The target is a C-type lectin domain-containing protein from Strongyloidea.

Target sequence, possibly a single domain: MNRLQGNWSNSDGSTATFTAWAPGQPSASATCAVASAPDGTWNSTSCSIAYPFVCAIPQSAHPAVTCPTCPTPTCPPPPREPGHCQSEWAYLASTDSCYRRFLWADFDNAEEICVSNNGHLTSIHSTEENTFVNEIAESGNDYGDGSDLTWIGLTQANYPNSKDWTWTDGTVFDYKNWGPSQPDNYKGIEHCVQLHSDYMGKDPSKDSSYRHWNDMPCTTNMRAFVCKKPALH

Starting minibinder: MNDSDIKVYVEEKGRWAIIDVLVEENGKKYWQPMYLPKDKKEYIEKLAKTISKLKNISYEEAYKNIEKLYKEIFK

Computed backbone of the complex, before any changes:
Amino acid sequence: MNRLQGNWSNSDGSTATFTAWAPGQPSASATCAVASAPDGTWNSTSCSIAYPFVCAIPQSAHPAVTCPTCPTPTCPPPPREPGHCQSEWAYLASTDSCYRRFLWADFDNAEEICVSNNGHLTSIHSTEENTFVNEIAESGNDYGDGSDLTWIGLTQANYPNSKDWTWTDGTVFDYKNWGPSQPDNYKGIEHCVQLHSDYMGKDPSKDSSYRHWNDMPCTTNMRAFVCKKPALH
Amino acid sequence: MNDSDIKVYVEEKGRWAIIDVLVEENGKKYWQPMYLPKDKKEYIEKLAKTISKLKNISYEEAYKNIEKLYKEIFK
Repeated sequence: MNRLQGNWSNSDGSTATFTAWAPGQPSASATCAVASAPDGTWNSTSCSIAYPFVCAIPQSAHPAVTCPTCPTPTCPPPPREPGHCQSEWAYLASTDSCYRRFLWADFDNAEEICVSNNGHLTSIHSTEENTFVNEIAESGNDYGDGSDLTWIGLTQANYPNSKDWTWTDGTVFDYKNWGPSQPDNYKGIEHCVQLHSDYMGKDPSKDSSYRHWNDMPCTTNMRAFVCKKPALH
Repeated sequence: MNDSDIKVYVEEKGRWAIIDVLVEENGKKYWQPMYLPKDKKEYIEKLAKTISKLKNISYEEAYKNIEKLYKEIFK
């Protein structure tokens, strides 16, 4: 309700027959009214201030309708601030995470380096994340052997007691992107996972391993590895 | 390659010398970190090979550019 011409009226133009003004209200200068949630009393206020509102419709304008019990409405939580990364780390919005390429380590040293940077060797949970990690990791050159590629955080941590593959960051193993005939556990010693971050030749579609995974000996001194950590807010 | 293209930080209490190399790819400049174990001098040769590829310079030139880092890393 408001005071457009010196009198308080409802916003539909009807005369106010009920009022619930708090002591000392309305003020002479304010032209809009708000209700206090604790006690239901009214105070006058500026019409330019944004408040929650309630709409009413006339009951006589509608045919009688039997409605099911409405669920209690819930407000969604406010949007989280967008994530960002420190200098030299790349942000991926879909994972809300930061990624960085490092060069030359075996698997255990790579994980140690990532931990010292407040992260882990990267997990991968989607094709989008796999492509993003590959783009960070690739050298743009033909690879000469399996050591010219990229560690990711997938390992058989409890081999031979378990053959389960697990991410070093503890996230669920819910996405698989093994290359052709992989994993093969070549010579019984391959318990860590590389990303085929580069391809042979001029046409990436001719290398069926490109951007896929292969198991490798964890002691391999790998050209690259990618660390992942939560984004900053 | 300029002297300012390399930064070195030797961890006081850790086992790493951290070497950042300024790289330019696709018109963008960024710092590429490498970790050198303080107790494994053979990594110097791997570092020179890597810098040679990153900076598109000869192995010999890359090795010369890291020689002055030798005293910082190995005292």

Every structure and outcome here is a model's prediction, not a laboratory measurement.

## W31K

What happens when lysine replaces the binder's Trp31, a strand residue whose backbone hydrogen-bonds to the target's Glu88 and Arg100?

The model finds the variant about as likely to bind, so the starting design remains the incumbent, the best so far. The binder shifts, and Lys31 holds no steady contact. New hydrogen bonds from binder Lys13 and Trp16, to target Ser116 and Glu112 respectively, may offset the loss.

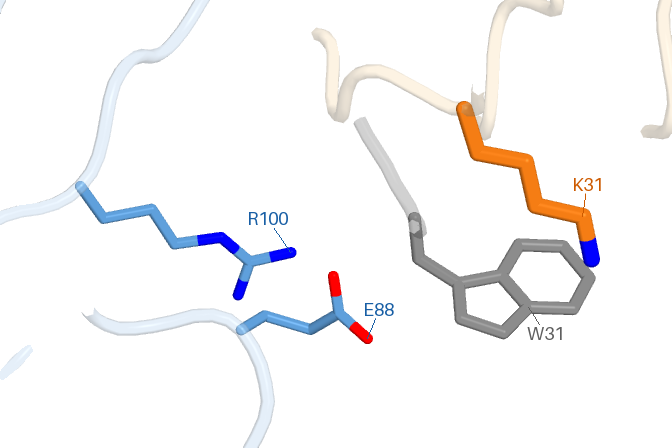
W31K is shown with the old side chain in gray, the new one in orange, and target Glu88 and Arg100 in blue. Here and below, any dashes link polar atoms that lie close in one sampled model; only those that persist from model to model count as bonds in the text.

## L54E

Binder Leu54 sits on a helix and only grazes the target's Arg101 and Leu103. How does glutamate fare there?

The predicted chance of binding hardly moves, and the incumbent stays. In a shifted pose, Glu54 brushes target Arg223, while binder Glu25 gains a salt bridge to target Arg101. The position seems peripheral enough to accept this swap.

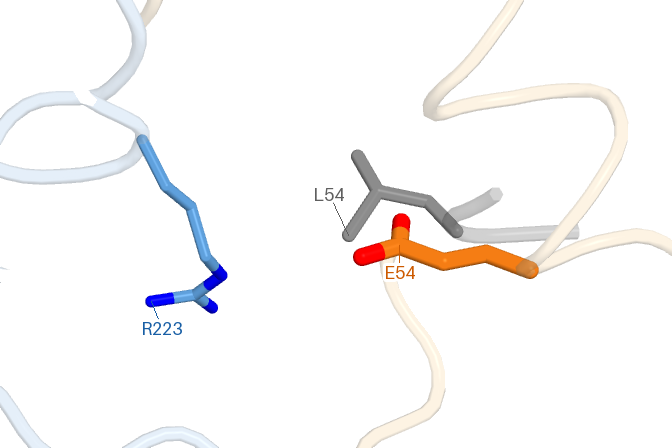
L54E is shown with target Arg223.

## P33F and M34H

On the binder's strand, Pro33 rests against target Arg100 and Phe102, and Met34 against target Leu103. What if they become phenylalanine and histidine?

This variant is less likely to bind, by the model, and is dropped. It cannot be placed on the target with confidence. A bulkier ring at 33 or a more polar side chain at 34 could spoil the fit, but the pair does not reveal which matters.

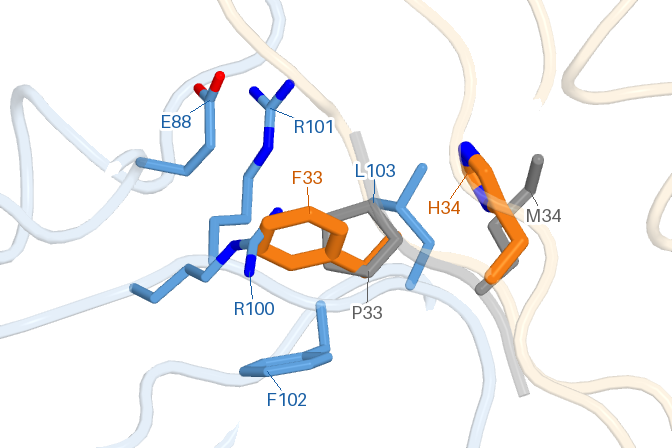
P33F and M34H are shown with target Arg100, Phe102 and Leu103.

## M34K

What does lysine do in place of binder Met34, which lies against the target's Leu103?

Predicted binding becomes less likely, and methionine stays. No reliable pose emerges. Lysine is long and flexible like methionine, but its charged tip is probably a poor neighbor for a nonpolar leucine.

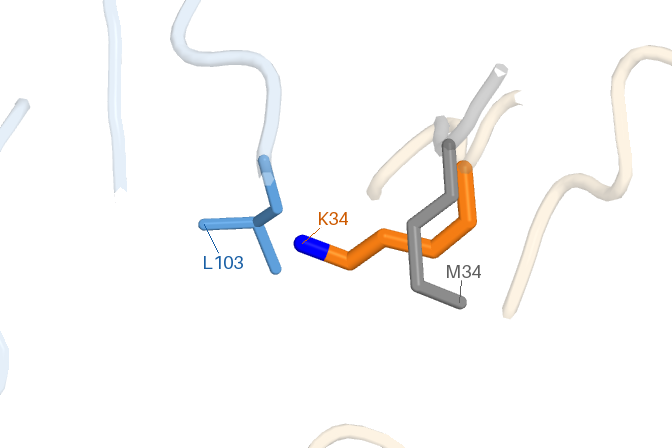
M34K is shown with target Leu103.

## Q32F and T50S

Binder Gln32 hydrogen-bonds to the backbone and side chain of target Arg101 and touches Leu103, while Thr50, on the binder's helix, hydrogen-bonds to target Trp104. What follows from swapping them for phenylalanine and serine?

The model rates the variant less likely to bind, so neither swap is kept. Its placement is uncertain. Serine retains a hydroxyl, whereas phenylalanine cannot reproduce glutamine's side-chain hydrogen bonds, making Q32F the likelier cause, though it is not tested alone.

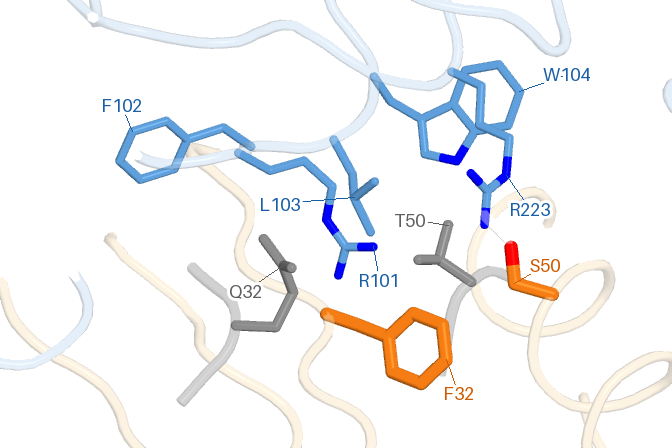
Q32F and T50S are shown with target Arg101, Leu103 and Trp104.

## P33D

How does the design respond to aspartate at binder Pro33, which nestles against the target's Arg100 and Phe102?

It is less likely to bind in the prediction, and proline stays. Although an acid might be expected to pair with Arg100, the model settles on no dependable arrangement. Proline's compact, nonpolar ring may suit this spot better than either a charge or a large aromatic group.

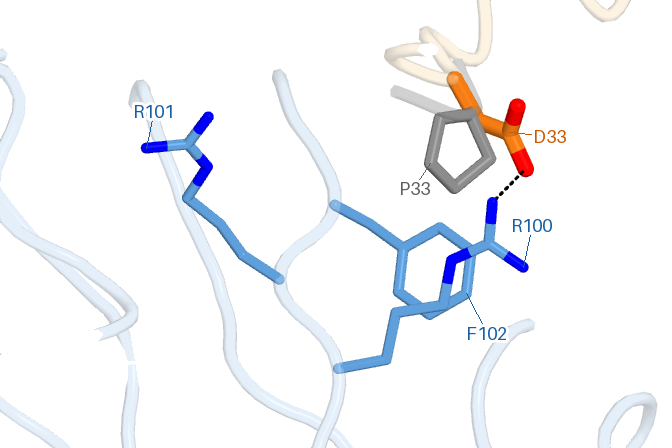
P33D is shown with target Arg100, Arg101 and Phe102.

## M34F

What if the binder's Met34, in contact with target Leu103, becomes phenylalanine?

By the model, the variant is far more likely to bind, and it becomes the incumbent. Phe34 still lies against Leu103. Elsewhere, binder Ile18 meets target Ile113, binder Asp20 forms a salt bridge with target Arg100, and binder Tyr35 trades contact with target Phe102 for Trp104. The binder's Arg15 and Trp16 lose touch with target Asn109. A rigid hydrophobic ring plausibly covers Leu103 better than flexible methionine and helps seat the surrounding strands.

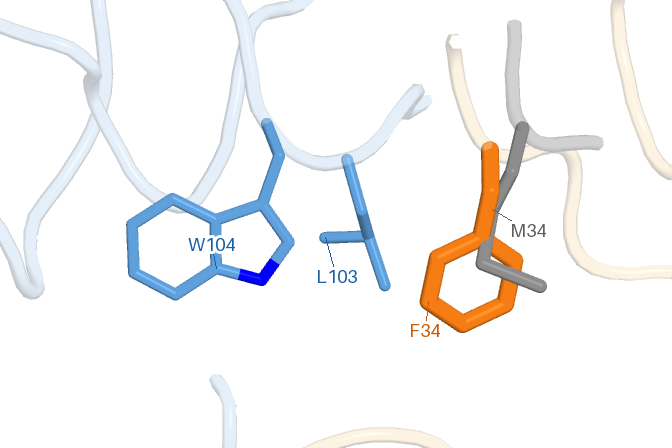
M34F is shown with target Leu103 and Trp104.

## W31Y

In the Phe34 incumbent, binder Trp31 leans on target Glu88, and its backbone hydrogen-bonds to Glu88 and Arg100. What does tyrosine do here?

Binding becomes far less likely, according to the model, and the swap is discarded. Yet Tyr31 keeps the same contacts, while binder Tyr30 gains a hydrogen bond to target Arg101 and binder Tyr43 reaches target Ala105. The contacts do not explain the result, especially as the starting design tolerates lysine here.

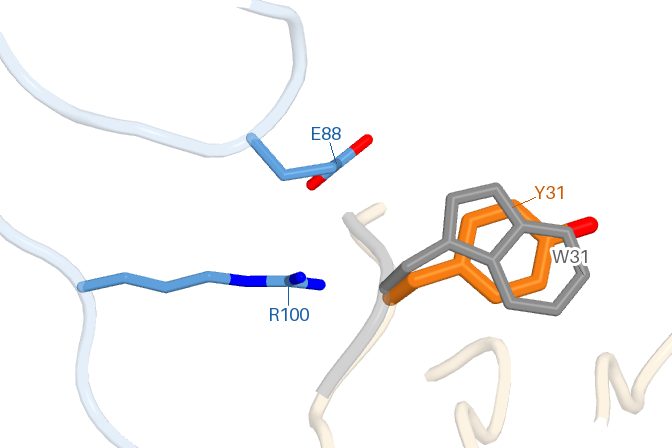
W31Y is shown with target Glu88 and Arg100.

## D20E and T50S

Asp20, on a binder strand, forms a salt bridge with target Arg100, and binder Thr50 hydrogen-bonds to target Trp104. What comes of lengthening the first to glutamate and trimming the second to serine?

The model judges this variant more likely to bind, and both swaps join Phe34 in the incumbent. Both interactions persist. In addition, the backbone of binder Lys46 hydrogen-bonds to Trp104, and binder Lys49 forms a salt bridge with target Asp148. Extra reach at 20 or less bulk at 50 may let the helix settle more favorably, but neither swap can take the credit alone.

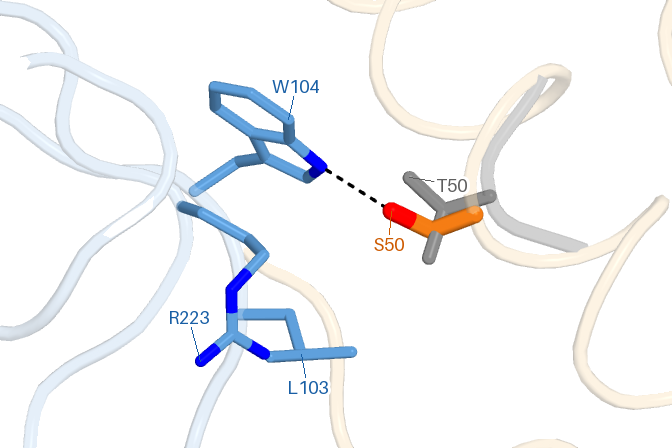
T50S is shown with target Leu103, Trp104 and Arg223.

## I18Y

Binder Ile18, a strand residue, makes a hydrophobic contact with Ile113 on a target helix. How does tyrosine compare?

It leaves the design far less likely to bind, by the model, so isoleucine stays. Tyr18 lies against target Phe102 instead, and the salt bridge from binder Lys49 to target Asp148 disappears. The larger ring probably fits poorly beside Ile113 and disturbs the binder's seating.

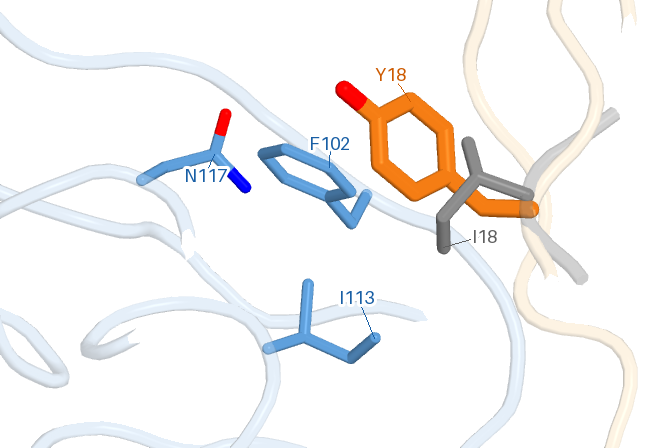
I18Y is shown with target Phe102, Ile113 and Asn117.

## Y43M

From the binder's helix, Tyr43 presses against target Trp104 and Asn221 and hydrogen-bonds to the latter. What happens with methionine?

The predicted likelihood of binding falls sharply, and the incumbent stands. The variant has no trustworthy pose to inspect. Methionine lacks both the flat ring and the hydroxyl, so it presumably replaces neither tyrosine's packing nor its hydrogen bond.

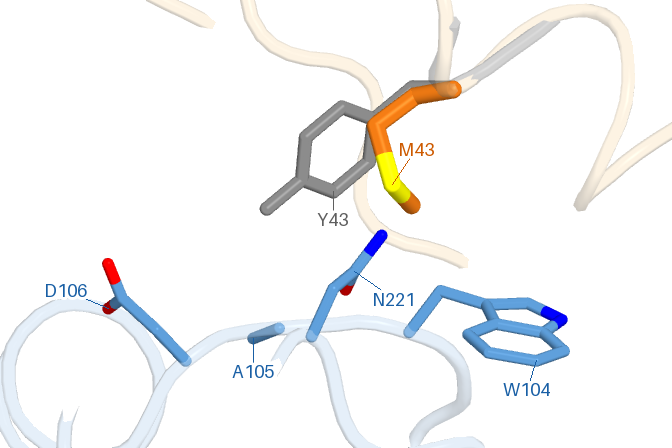
Y43M is shown with target Trp104, Ala105, Asp106 and Asn221.

## Y30K and Y35Q

Binder Tyr30 only skims target Glu88 and Arg101. Along the same strand, Tyr35 pairs backbone to backbone with target Leu103 and touches Trp104, Ala105, Asn109 and Ile113. What if these tyrosines become lysine and glutamine?

The model sees about the same chance of binding, and the incumbent is retained. Gln35 preserves the backbone pairing and the Ile113 contact, and hydrogen-bonds to the backbone of Trp104, which may compensate for the missing ring. Like charges approach each other, binder Lys30 near target Arg101 and binder Glu11 near target Glu112. Binder Glu25 gains a salt bridge to Arg101, while binder Lys49 loses its bridge to target Asp148. The gains and losses may roughly cancel.

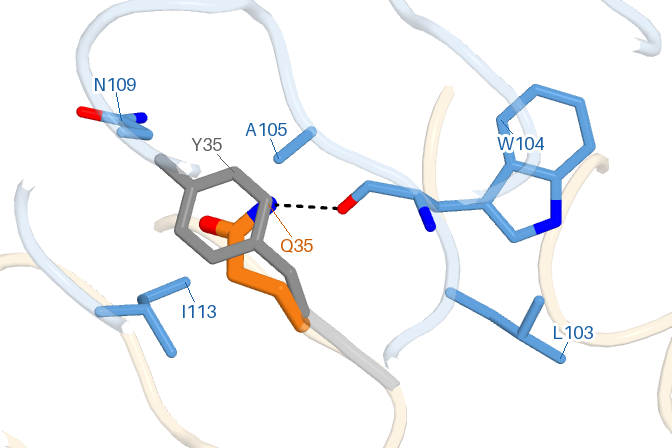
Y35Q is shown with target Leu103, Trp104 and Ile113.

## W31Y and Y43K

Binder Trp31 engages target Glu88 and Arg100, while binder Tyr43 engages target Trp104 and Asn221. How do tyrosine at 31 and lysine at 43 fare together?

The variant is far less likely to bind in the model's view, and it is set aside. It adopts a different pose, with Tyr31 scarcely reaching Arg100 and Lys43 forming a salt bridge with target Glu112. Both swaps could contribute, since W31Y is costly alone and so is replacing Tyr43 with methionine. A new salt bridge need not signal a better interface.

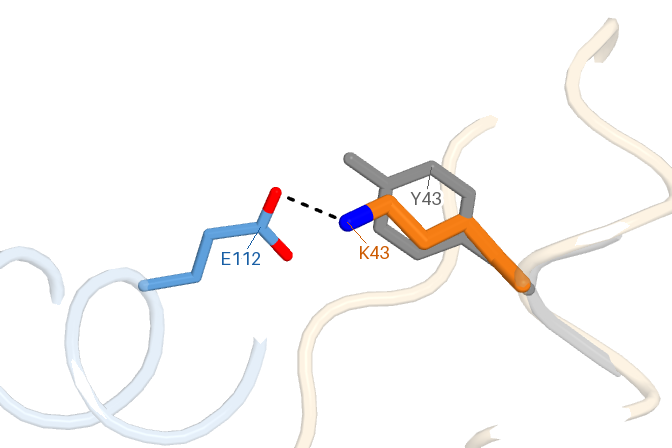
Y43K is shown with target Glu112.

## E20D and P33Y

Binder Glu20 pairs with the charge of target Arg100, and binder Pro33 fits against target Arg100 and Phe102. What results from restoring aspartate at 20 and placing tyrosine at 33?

Modelled binding is far less likely, and neither swap is carried forward. No convincing pose is found. Losing proline is the stronger suspect, as every variant that replaces it does worse, but the shorter acid may share the blame.

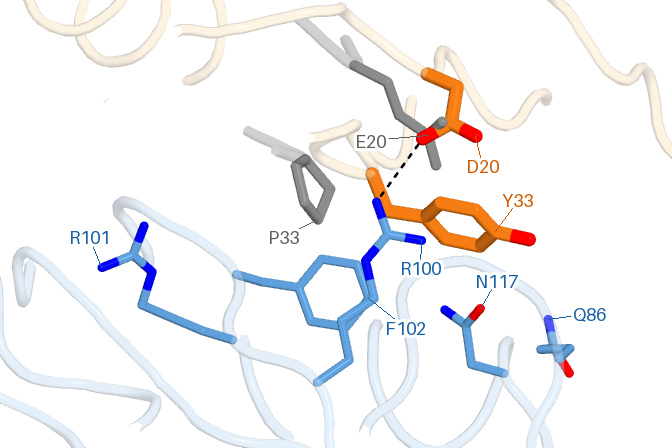
P33Y and E20D are shown with target Arg100, Arg101 and Phe102.

## S50T and L54D

On the binder's helix, Ser50 hydrogen-bonds to target Trp104, and Leu54 lightly touches target Arg101 and Leu103. What if they become threonine and aspartate?

The model makes this variant far less likely to bind, so the incumbent holds. Thr50 keeps the hydrogen bond, while Asp54 finds no lasting partner. Binder Tyr30 gains a hydrogen bond to Arg101, but binder Lys49 loses its salt bridge to target Asp148. The helix may sit less well, though the swaps cannot be separated, and the earlier tolerance of Glu54 argues against blaming negative charge alone.

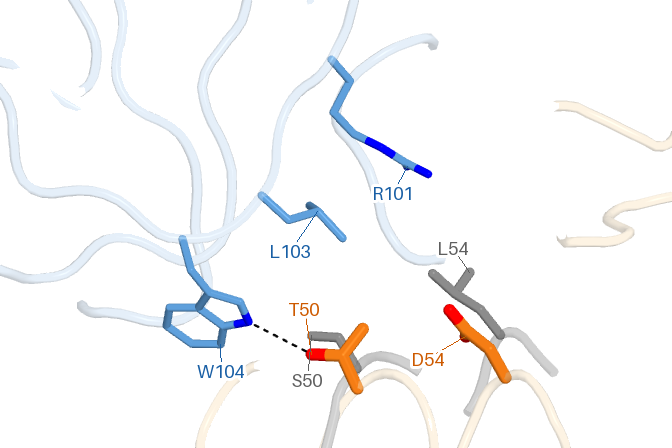
S50T and L54D are shown with target Arg101, Leu103 and Trp104.

## The resulting design

Which design comes out best? It carries D20E, M34F and T50S, has a confidently predicted interface, and is far more likely to bind than the start, by the model.

Its sequence: MNDSDIKVYVEEKGRWAIIEVLVEENGKKYWQPFYLPKDKKEYIEKLAKSISKLKNISYEEAYKNIEKLYKEIFK

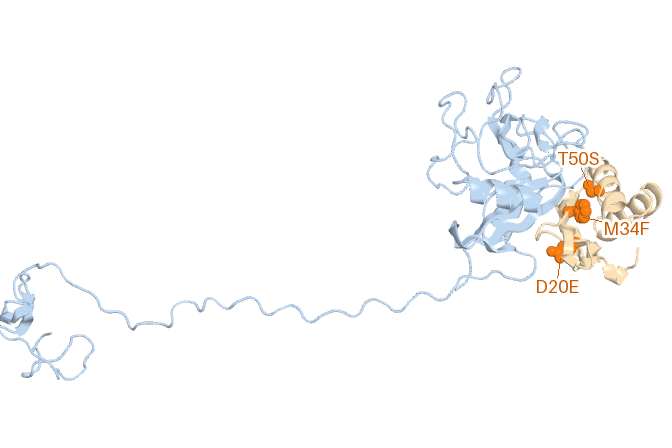
The final complex shows the target in pale blue and the binder in pale orange, with the side chains changed by D20E, M34F and T50S as orange spheres.

## What does this target want from a binder?

The predictions favor a binder strand running along the target from Arg100 to Trp104. On it, Gln32 supplies hydrogen bonds to target Arg101, compact Pro33 fits against target Arg100 and Phe102, and a hydrophobic ring at 34 covers target Leu103, the clearest gain from a single swap. Binder position 35 pairs through its backbone and appears to accept glutamine as well as tyrosine.

Around that strand, the model favors aliphatic Ile18 against target Ile113, an acid at 20 facing target Arg100, and Tyr43's ring and hydroxyl beside target Trp104 and Asn221. A small hydroxyl side chain at 50 bonds to Trp104, with Glu20 and Ser50 preferred as a pair. The binder's Lys46 and Leu47 also flank Trp104, its Trp16 adds cover for Ile113, and its Arg15 and Lys49 meet the target's acidic Glu112 and Asp148.

The predictions argue against replacing the binder's Pro33 or Tyr43, and probably Gln32. They also disfavor lysine at 34, tyrosine at 18 or 31, and the combination of Thr50 with Asp54.